User: The target is a bacterial plasmid mobilization protein.

Target sequence: MTENNRLAIRLNDKEMEKIAQSAATYGLTKSQYLKQVAQKSYLRKPLFDNATQQLIVRELAHQGNNLNQIAKYINANAANNIDMDRLNYNFEQIAKGYEKLWQQLQK

Starting binder: DEDEEFAEKAIKLAFKSLRHLVKFAKIKDPEIASGASSNINIIISILKNYPEFSKFPSVQKVLAVFKEDGGRYIFDADELEEALEEVD

This is the structural model for those sequences.
């Protein structure tokens, strides 16, 4: 049969070793083993659809960037006066961001 | 003392963020849990490394949940959630 598609995946050493050992047990190549397992096995249903999962991941990364800016500001100004009003404002906005994200998931 | 009052406010807001983040850290999705743990780590570094925060007993109690390993702060989510309830 014509195999018109190619899939490439990157694996750590542990993942590669397990696939190689499993394939050898059944007398298969790694590719043959993976194709057969994918046809005959099931994964647990994801907790979120892809769009929702990516929204959560992106918002966490966004708030992480904001937190890093606070950390950099404090580290750069540790010997000086820290602008506590600015710091509190930024912490408040970050906390609101997490709260809003969580509330969207409760719908 | 005005400076101490502002530090306490910042600490309460950081704890509010940690309370939301620990819920995300408990979600069984590796990318979500990893992102939440990364954000928790940044907040912990801020609280630990700035004396105006780390001097507070509430911060010390939360910090006690964490072990430092290779530049990361390792924690158990249930223990962190419990500590955050105790300092509420």

Expert: All structures and binding effects here are computed estimates that no experiment has tested.

User: What happens with binder Ile27 to Met?

Expert: The variant is predicted to bind far worse. Ile27 sits in a loop against the target's Phe48, and with Met the complex cannot be modeled reliably. A branched side chain may fit here better than a long, flexible one.

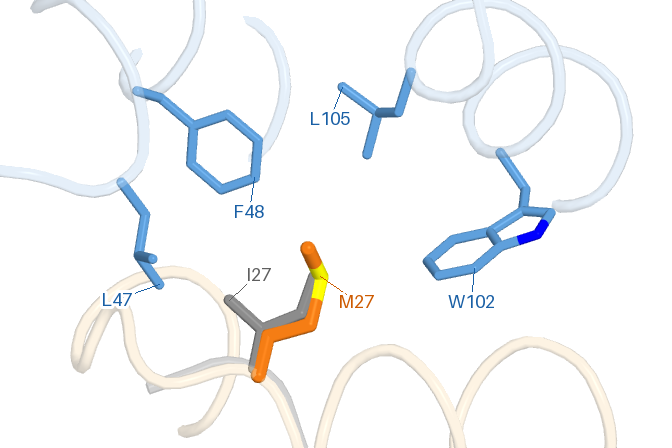
Binder Ile27 to Met near target Phe48 and Trp102, overlaid on the earlier pose, with the old side chain gray, the new one orange and target residues blue. Only one of the repeated predictions is pictured each time, with dashes for its possible hydrogen bonds; the description keeps to bonds found in a majority of the models.

User: And Ile42 to Thr?

Expert: Predicted binding is much worse. On the binder's second helix, Ile42 lies against target Gly64, Leu67 and Asn68. Thr keeps Leu67 and hydrogen-bonds to Asn68 but loses Gly64, so the new bond apparently cannot make up for less nonpolar surface.

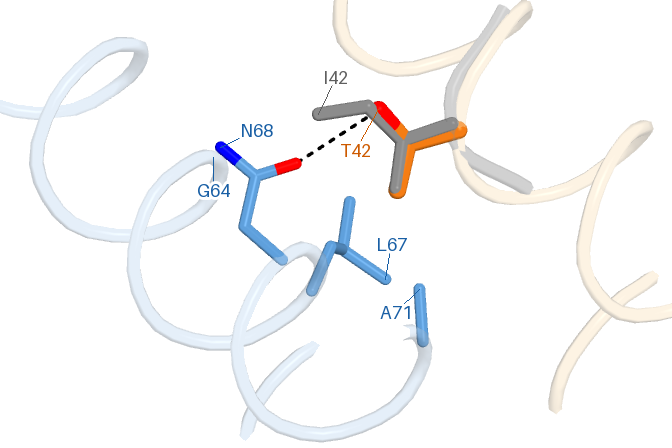
Binder Ile42 to Thr, with target Gly64, Leu67 and Asn68.

User: What about Ala36 to Val?

Expert: It is predicted to bind far worse. Ala36, also on the second helix, only grazes target Leu60. With Val, the binder sits differently and this residue meets target Phe91, suggesting that the original arrangement has little spare room.

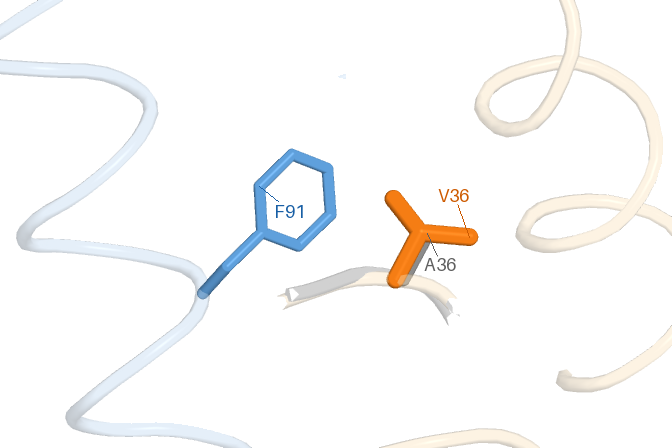
Binder Ala36 to Val beside target Phe91, with the old binder overlaid on the new pose.

User: Ala36 to Leu?

Expert: This too is predicted to bind much worse. The light contact with target Leu60 gives way to an uncertain placement of the binder, consistent with a need for something small here.

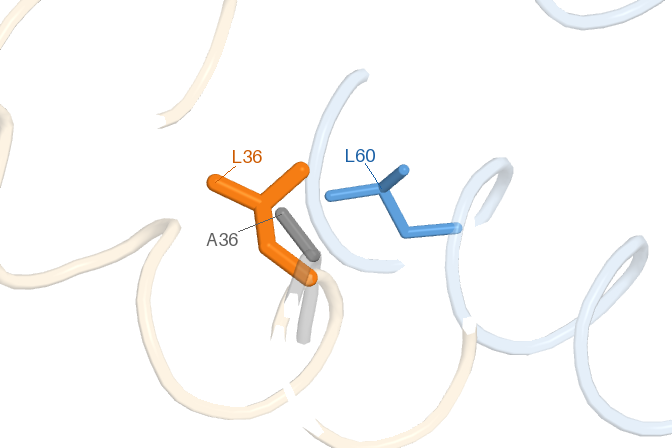
Binder Ala36 to Leu near target Leu60, overlaid on the earlier pose.

User: How does Leu21 to Phe fare?

Expert: Far worse binding is predicted. Leu21, on the first helix, rests against target Tyr98, whereas Phe yields no dependable complex. Both are hydrophobic, so the rigid ring's size or shape may be the obstacle.

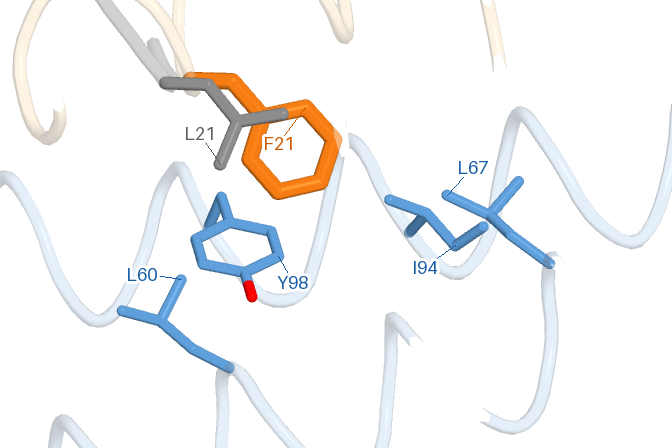
Binder Leu21 to Phe, with target Leu60, Leu67 and Tyr98.

User: What does Ile43 to Lys do?

Expert: It makes predicted binding much worse. Ile43, on the second helix, touches target Leu67, and the Lys variant has no trustworthy placement. Burying a charge against that oily surface is probably costly.

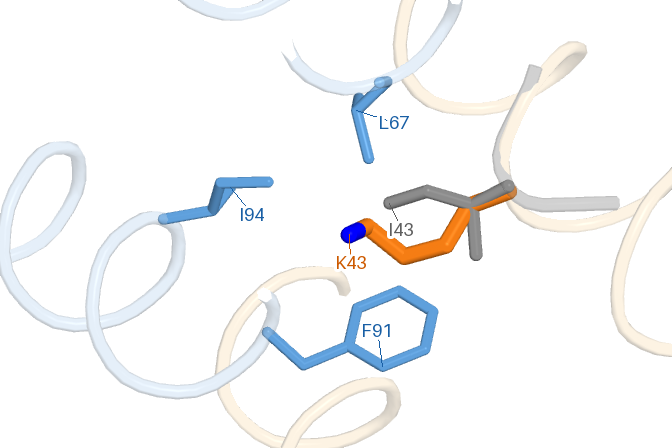
Binder Ile43 to Lys, with target Leu67, Phe91 and Ile94.

User: And Glu31 to Arg?

Expert: The variant is predicted to bind far worse. Glu31, early in the second helix, hydrogen-bonds to target Gln53, while Arg leaves the binding arrangement unresolved. Arg is longer, oppositely charged and donates hydrogen bonds where Glu accepts them, and any of these differences could matter.

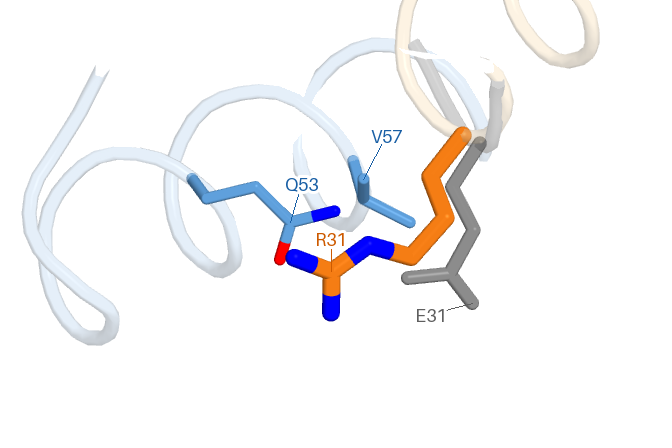
Binder Glu31 to Arg near target Gln53 and Val57, overlaid on the earlier pose.

User: What about Lys28 to Asp?

Expert: This one is predicted to bind better and becomes the best design so far. In the loop between the first two helices, Lys28 only brushes target Leu47. Asp forms a salt bridge with target Arg44, so the gain plausibly comes from offering an opposite charge. Asp28 is carried forward.

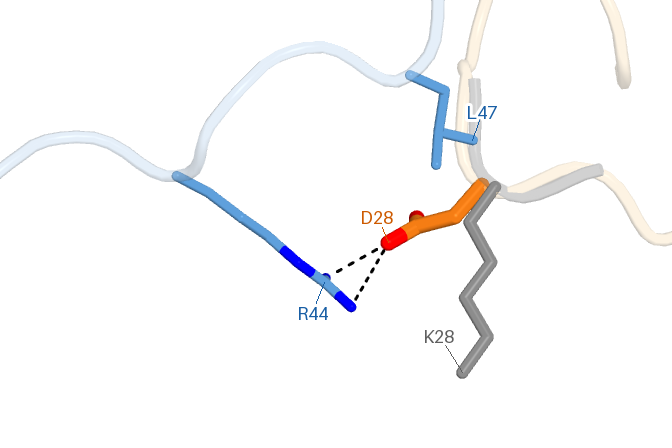
Binder Lys28 to Asp, with target Arg44 and Leu47.

User: On that design, what does Leu13 to Met do?

Expert: It is predicted to bind far worse than the best design so far. Leu13, on the first helix, contacts target Asn88, Phe91 and Glu92, and Met loses Asn88. Elsewhere, binder Ser17 gains a hydrogen bond to the backbone of target Ala95, and binder Ile27 reaches target Trp102. These changes do not readily explain so large a drop.

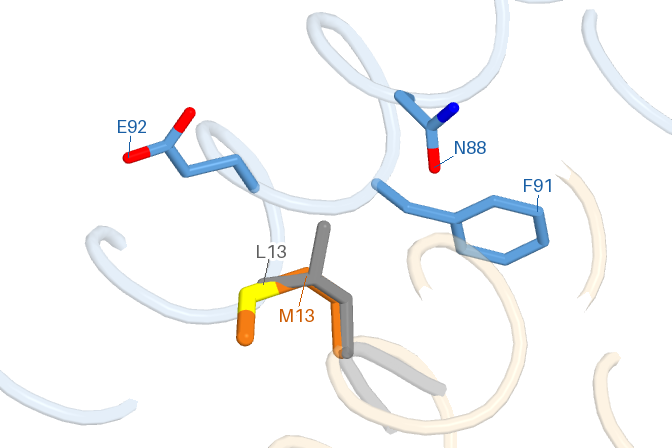
Binder Leu13 to Met, with target Asn88, Phe91 and Glu92.

User: Leu21 to Tyr?

Expert: Predicted binding is again much worse. Leu's contact with target Tyr98 gives way to an unreliable model. As with Phe, an aromatic ring may be too bulky here.

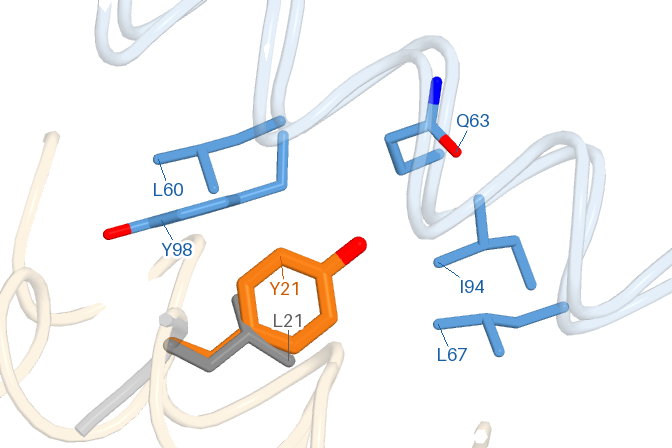
Binder Leu21 to Tyr, with target Leu60, Gln63 and Tyr98.

User: What about Ala36 to Val with Asp28 present?

Expert: It is still predicted to bind far worse. The binder shifts, and residue 36 trades target Leu60 for Phe91. Binder Phe24 loses target Ile56, while binder Asp29 and Glu31 lose their respective packing and hydrogen bond with target Gln53. A little extra bulk seems to disturb the whole neighborhood.

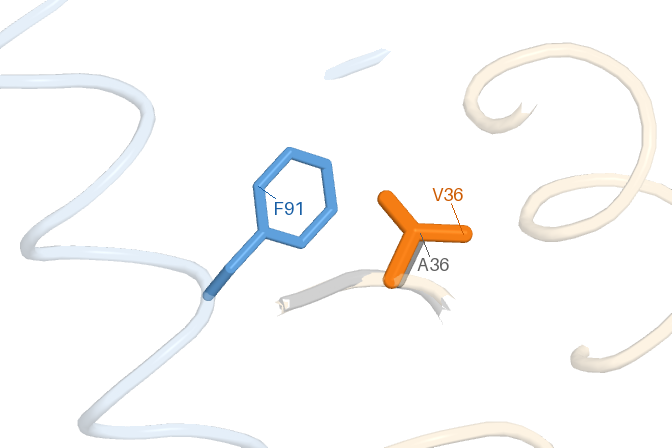
Binder Ala36 to Val beside target Phe91, with the old binder overlaid on the new pose.

User: How does Ile32 to Tyr fare?

Expert: Much worse binding is predicted. Ile32, on the second helix, nestles against target Phe48 and Ile56, but the Tyr variant cannot be placed with confidence. That hydrophobic patch may not accommodate a large ring with a polar tip.

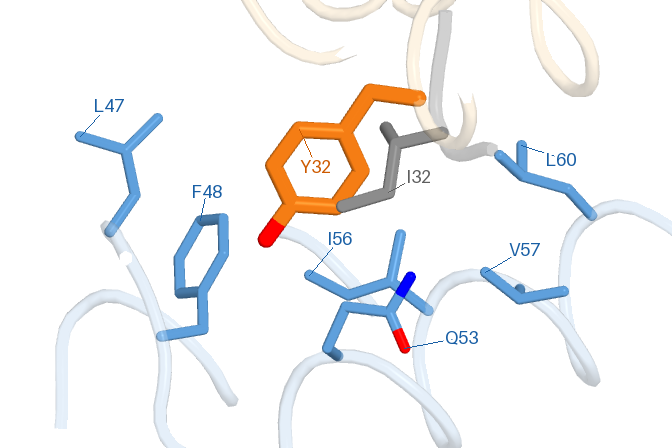
Binder Ile32 to Tyr near target Phe48, Gln53 and Ile56, overlaid on the earlier pose.

User: And Ala10 to Ile?

Expert: The variant is predicted to bind worse. Ala10, on the first helix, touches target Phe91 and hydrogen-bonds through its backbone to target Asn88. Ile contacts both, plus target Met84 and Leu87, but lacks that bond. Binder Phe6 gains target Asp85 yet loses its own backbone bond to Asn88, and binder Phe53 loses Leu87. The added bulk appears to displace useful interactions.

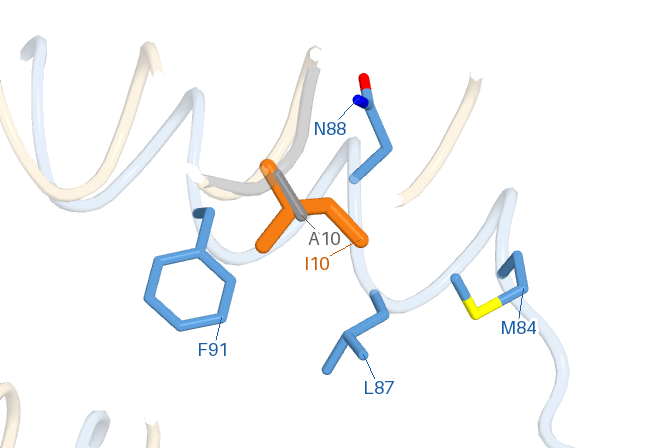
Binder Ala10 to Ile, with target Met84, Leu87, Asn88 and Phe91.

User: What happens with Tyr50 to Gly?

Expert: Predicted binding is about the same, and Tyr stays. This loop residue covers target Ile74 and Ile82, whereas Gly only skims Ile74, and binder Phe53 also loses target Leu87. These contacts seem to contribute little overall.

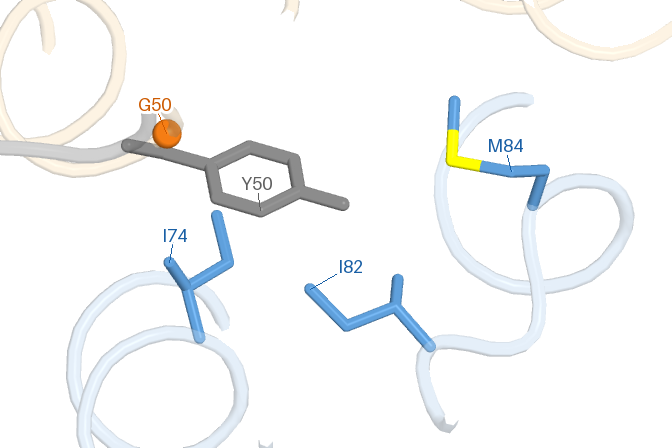
Binder Tyr50 to Gly, with target Ile74, Ile82 and Met84.

User: And Leu21 to Phe on the Asp28 design?

Expert: It is predicted to bind far worse here too. Where Leu meets target Tyr98, Phe again yields no credible arrangement, reinforcing the idea of a tight space.

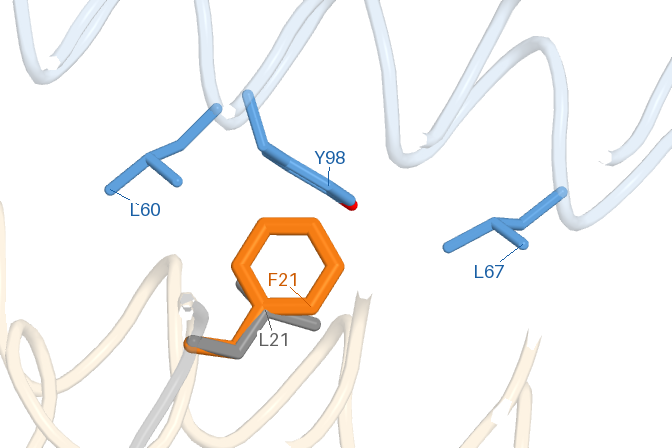
Binder Leu21 to Phe near target Leu60, Leu67 and Tyr98, overlaid on the earlier pose.

User: Ile42 to Arg?

Expert: This replacement makes predicted binding much worse. Ile fits against target Gly64, Leu67 and Asn68, while Arg leaves the binder's position in doubt. Together with Thr, this suggests that the site prefers a medium-sized nonpolar side chain.

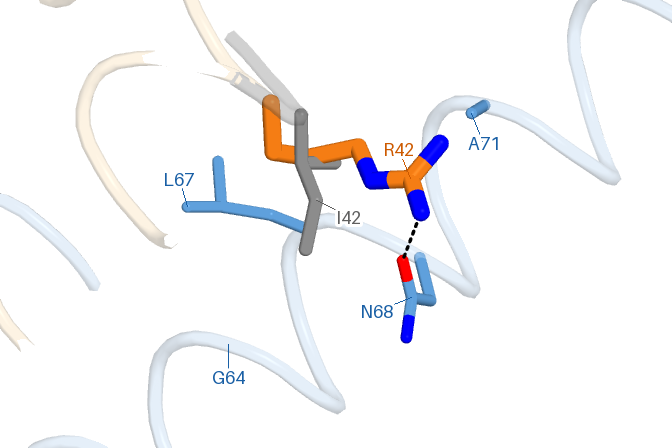
Binder Ile42 to Arg, with target Gly64, Leu67 and Asn68.

User: What about Asn39 to Ser?

Expert: Far worse binding is predicted. From the second helix, Asn39 touches target Leu67 and hydrogen-bonds to both target Tyr98 and the backbone of target Leu60. Ser gives no reliable complex, and is probably too short to bridge those partners.

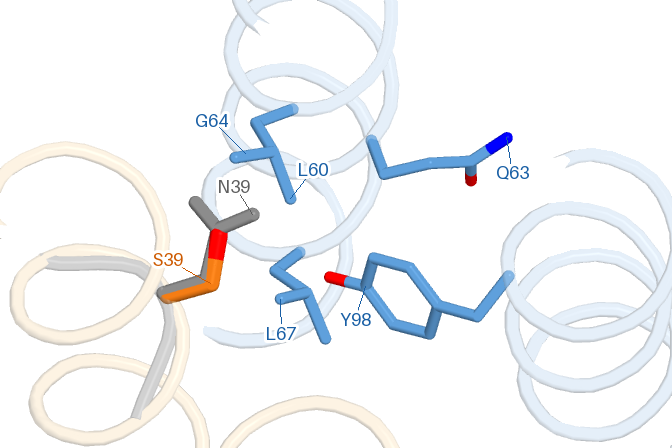
Binder Asn39 to Ser near target Leu60, Leu67 and Tyr98, overlaid on the earlier pose.

User: And Lys23 to Arg?

Expert: The variant is predicted to bind about as well, so Lys remains. Both side chains reach from the first helix to lie against target Trp102. Each is long and positively charged, which may explain the tolerance.

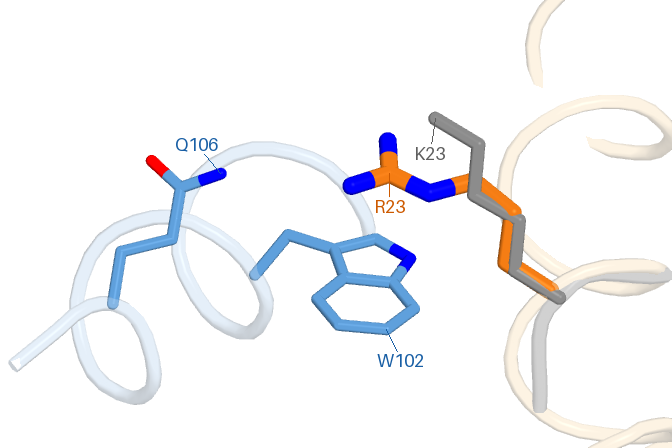
Binder Lys23 to Arg, with target Trp102 and Gln106.

User: What does His20 to Tyr do?

Expert: It is predicted to bind better and becomes the best design so far. His20, on the first helix, contacts target Tyr98, Glu99 and Trp102, with a hydrogen bond from its backbone to Trp102. Tyr touches the same residues without that bond. The contacts alone do not explain the gain, though a larger ring may cover the target's aromatic side chains more fully.

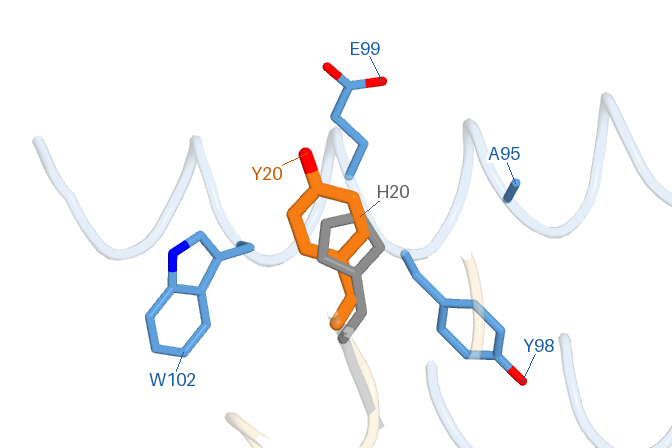
Binder His20 to Tyr, with target Tyr98, Glu99 and Trp102.

User: Which design comes out best overall?

Expert: The one combining Lys28 to Asp with His20 to Tyr. It is predicted to bind far better than the start, with a confidently modeled interface.

Final binder: DEDEEFAEKAIKLAFKSLRYLVKFAKIDDPEIASGASSNINIIISILKNYPEFSKFPSVQKVLAVFKEDGGRYIFDADELEEALEEVD

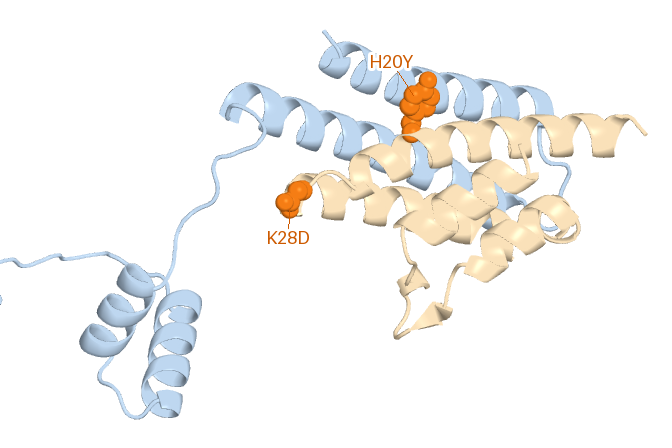
The final complex, with the target pale blue, the binder pale orange and the side chains that differ from the start as orange spheres.

User: What does this target want from a binder?

Expert: The predictions favor closely fitted aliphatic side chains on the target's largely helical face: binder Leu13 against target Phe91, Leu21 against Tyr98, Ile27 and Ile32 against Phe48, and Ile42 and Ile43 against Leu67. Binder Phe24 also makes broad hydrophobic contact, including target Trp102, though no variant probes it.

They also favor well-placed polar groups: binder Asn39 bridging target Leu60 and Tyr98, Glu31 meeting target Gln53, and an acidic residue at binder position 28 facing target Arg44. Tyr is preferred to His at binder position 20, while position 23 accepts Lys or Arg and position 50 tolerates Gly.

On the binder, the predictions argue against enlarging Ala10 or Ala36, putting aromatic rings at 21 or 32, swapping in Met at 13 or 27, shortening Asn39, reversing the charge at 31, or bringing polar or charged side chains into the hydrophobic contacts at 42 and 43.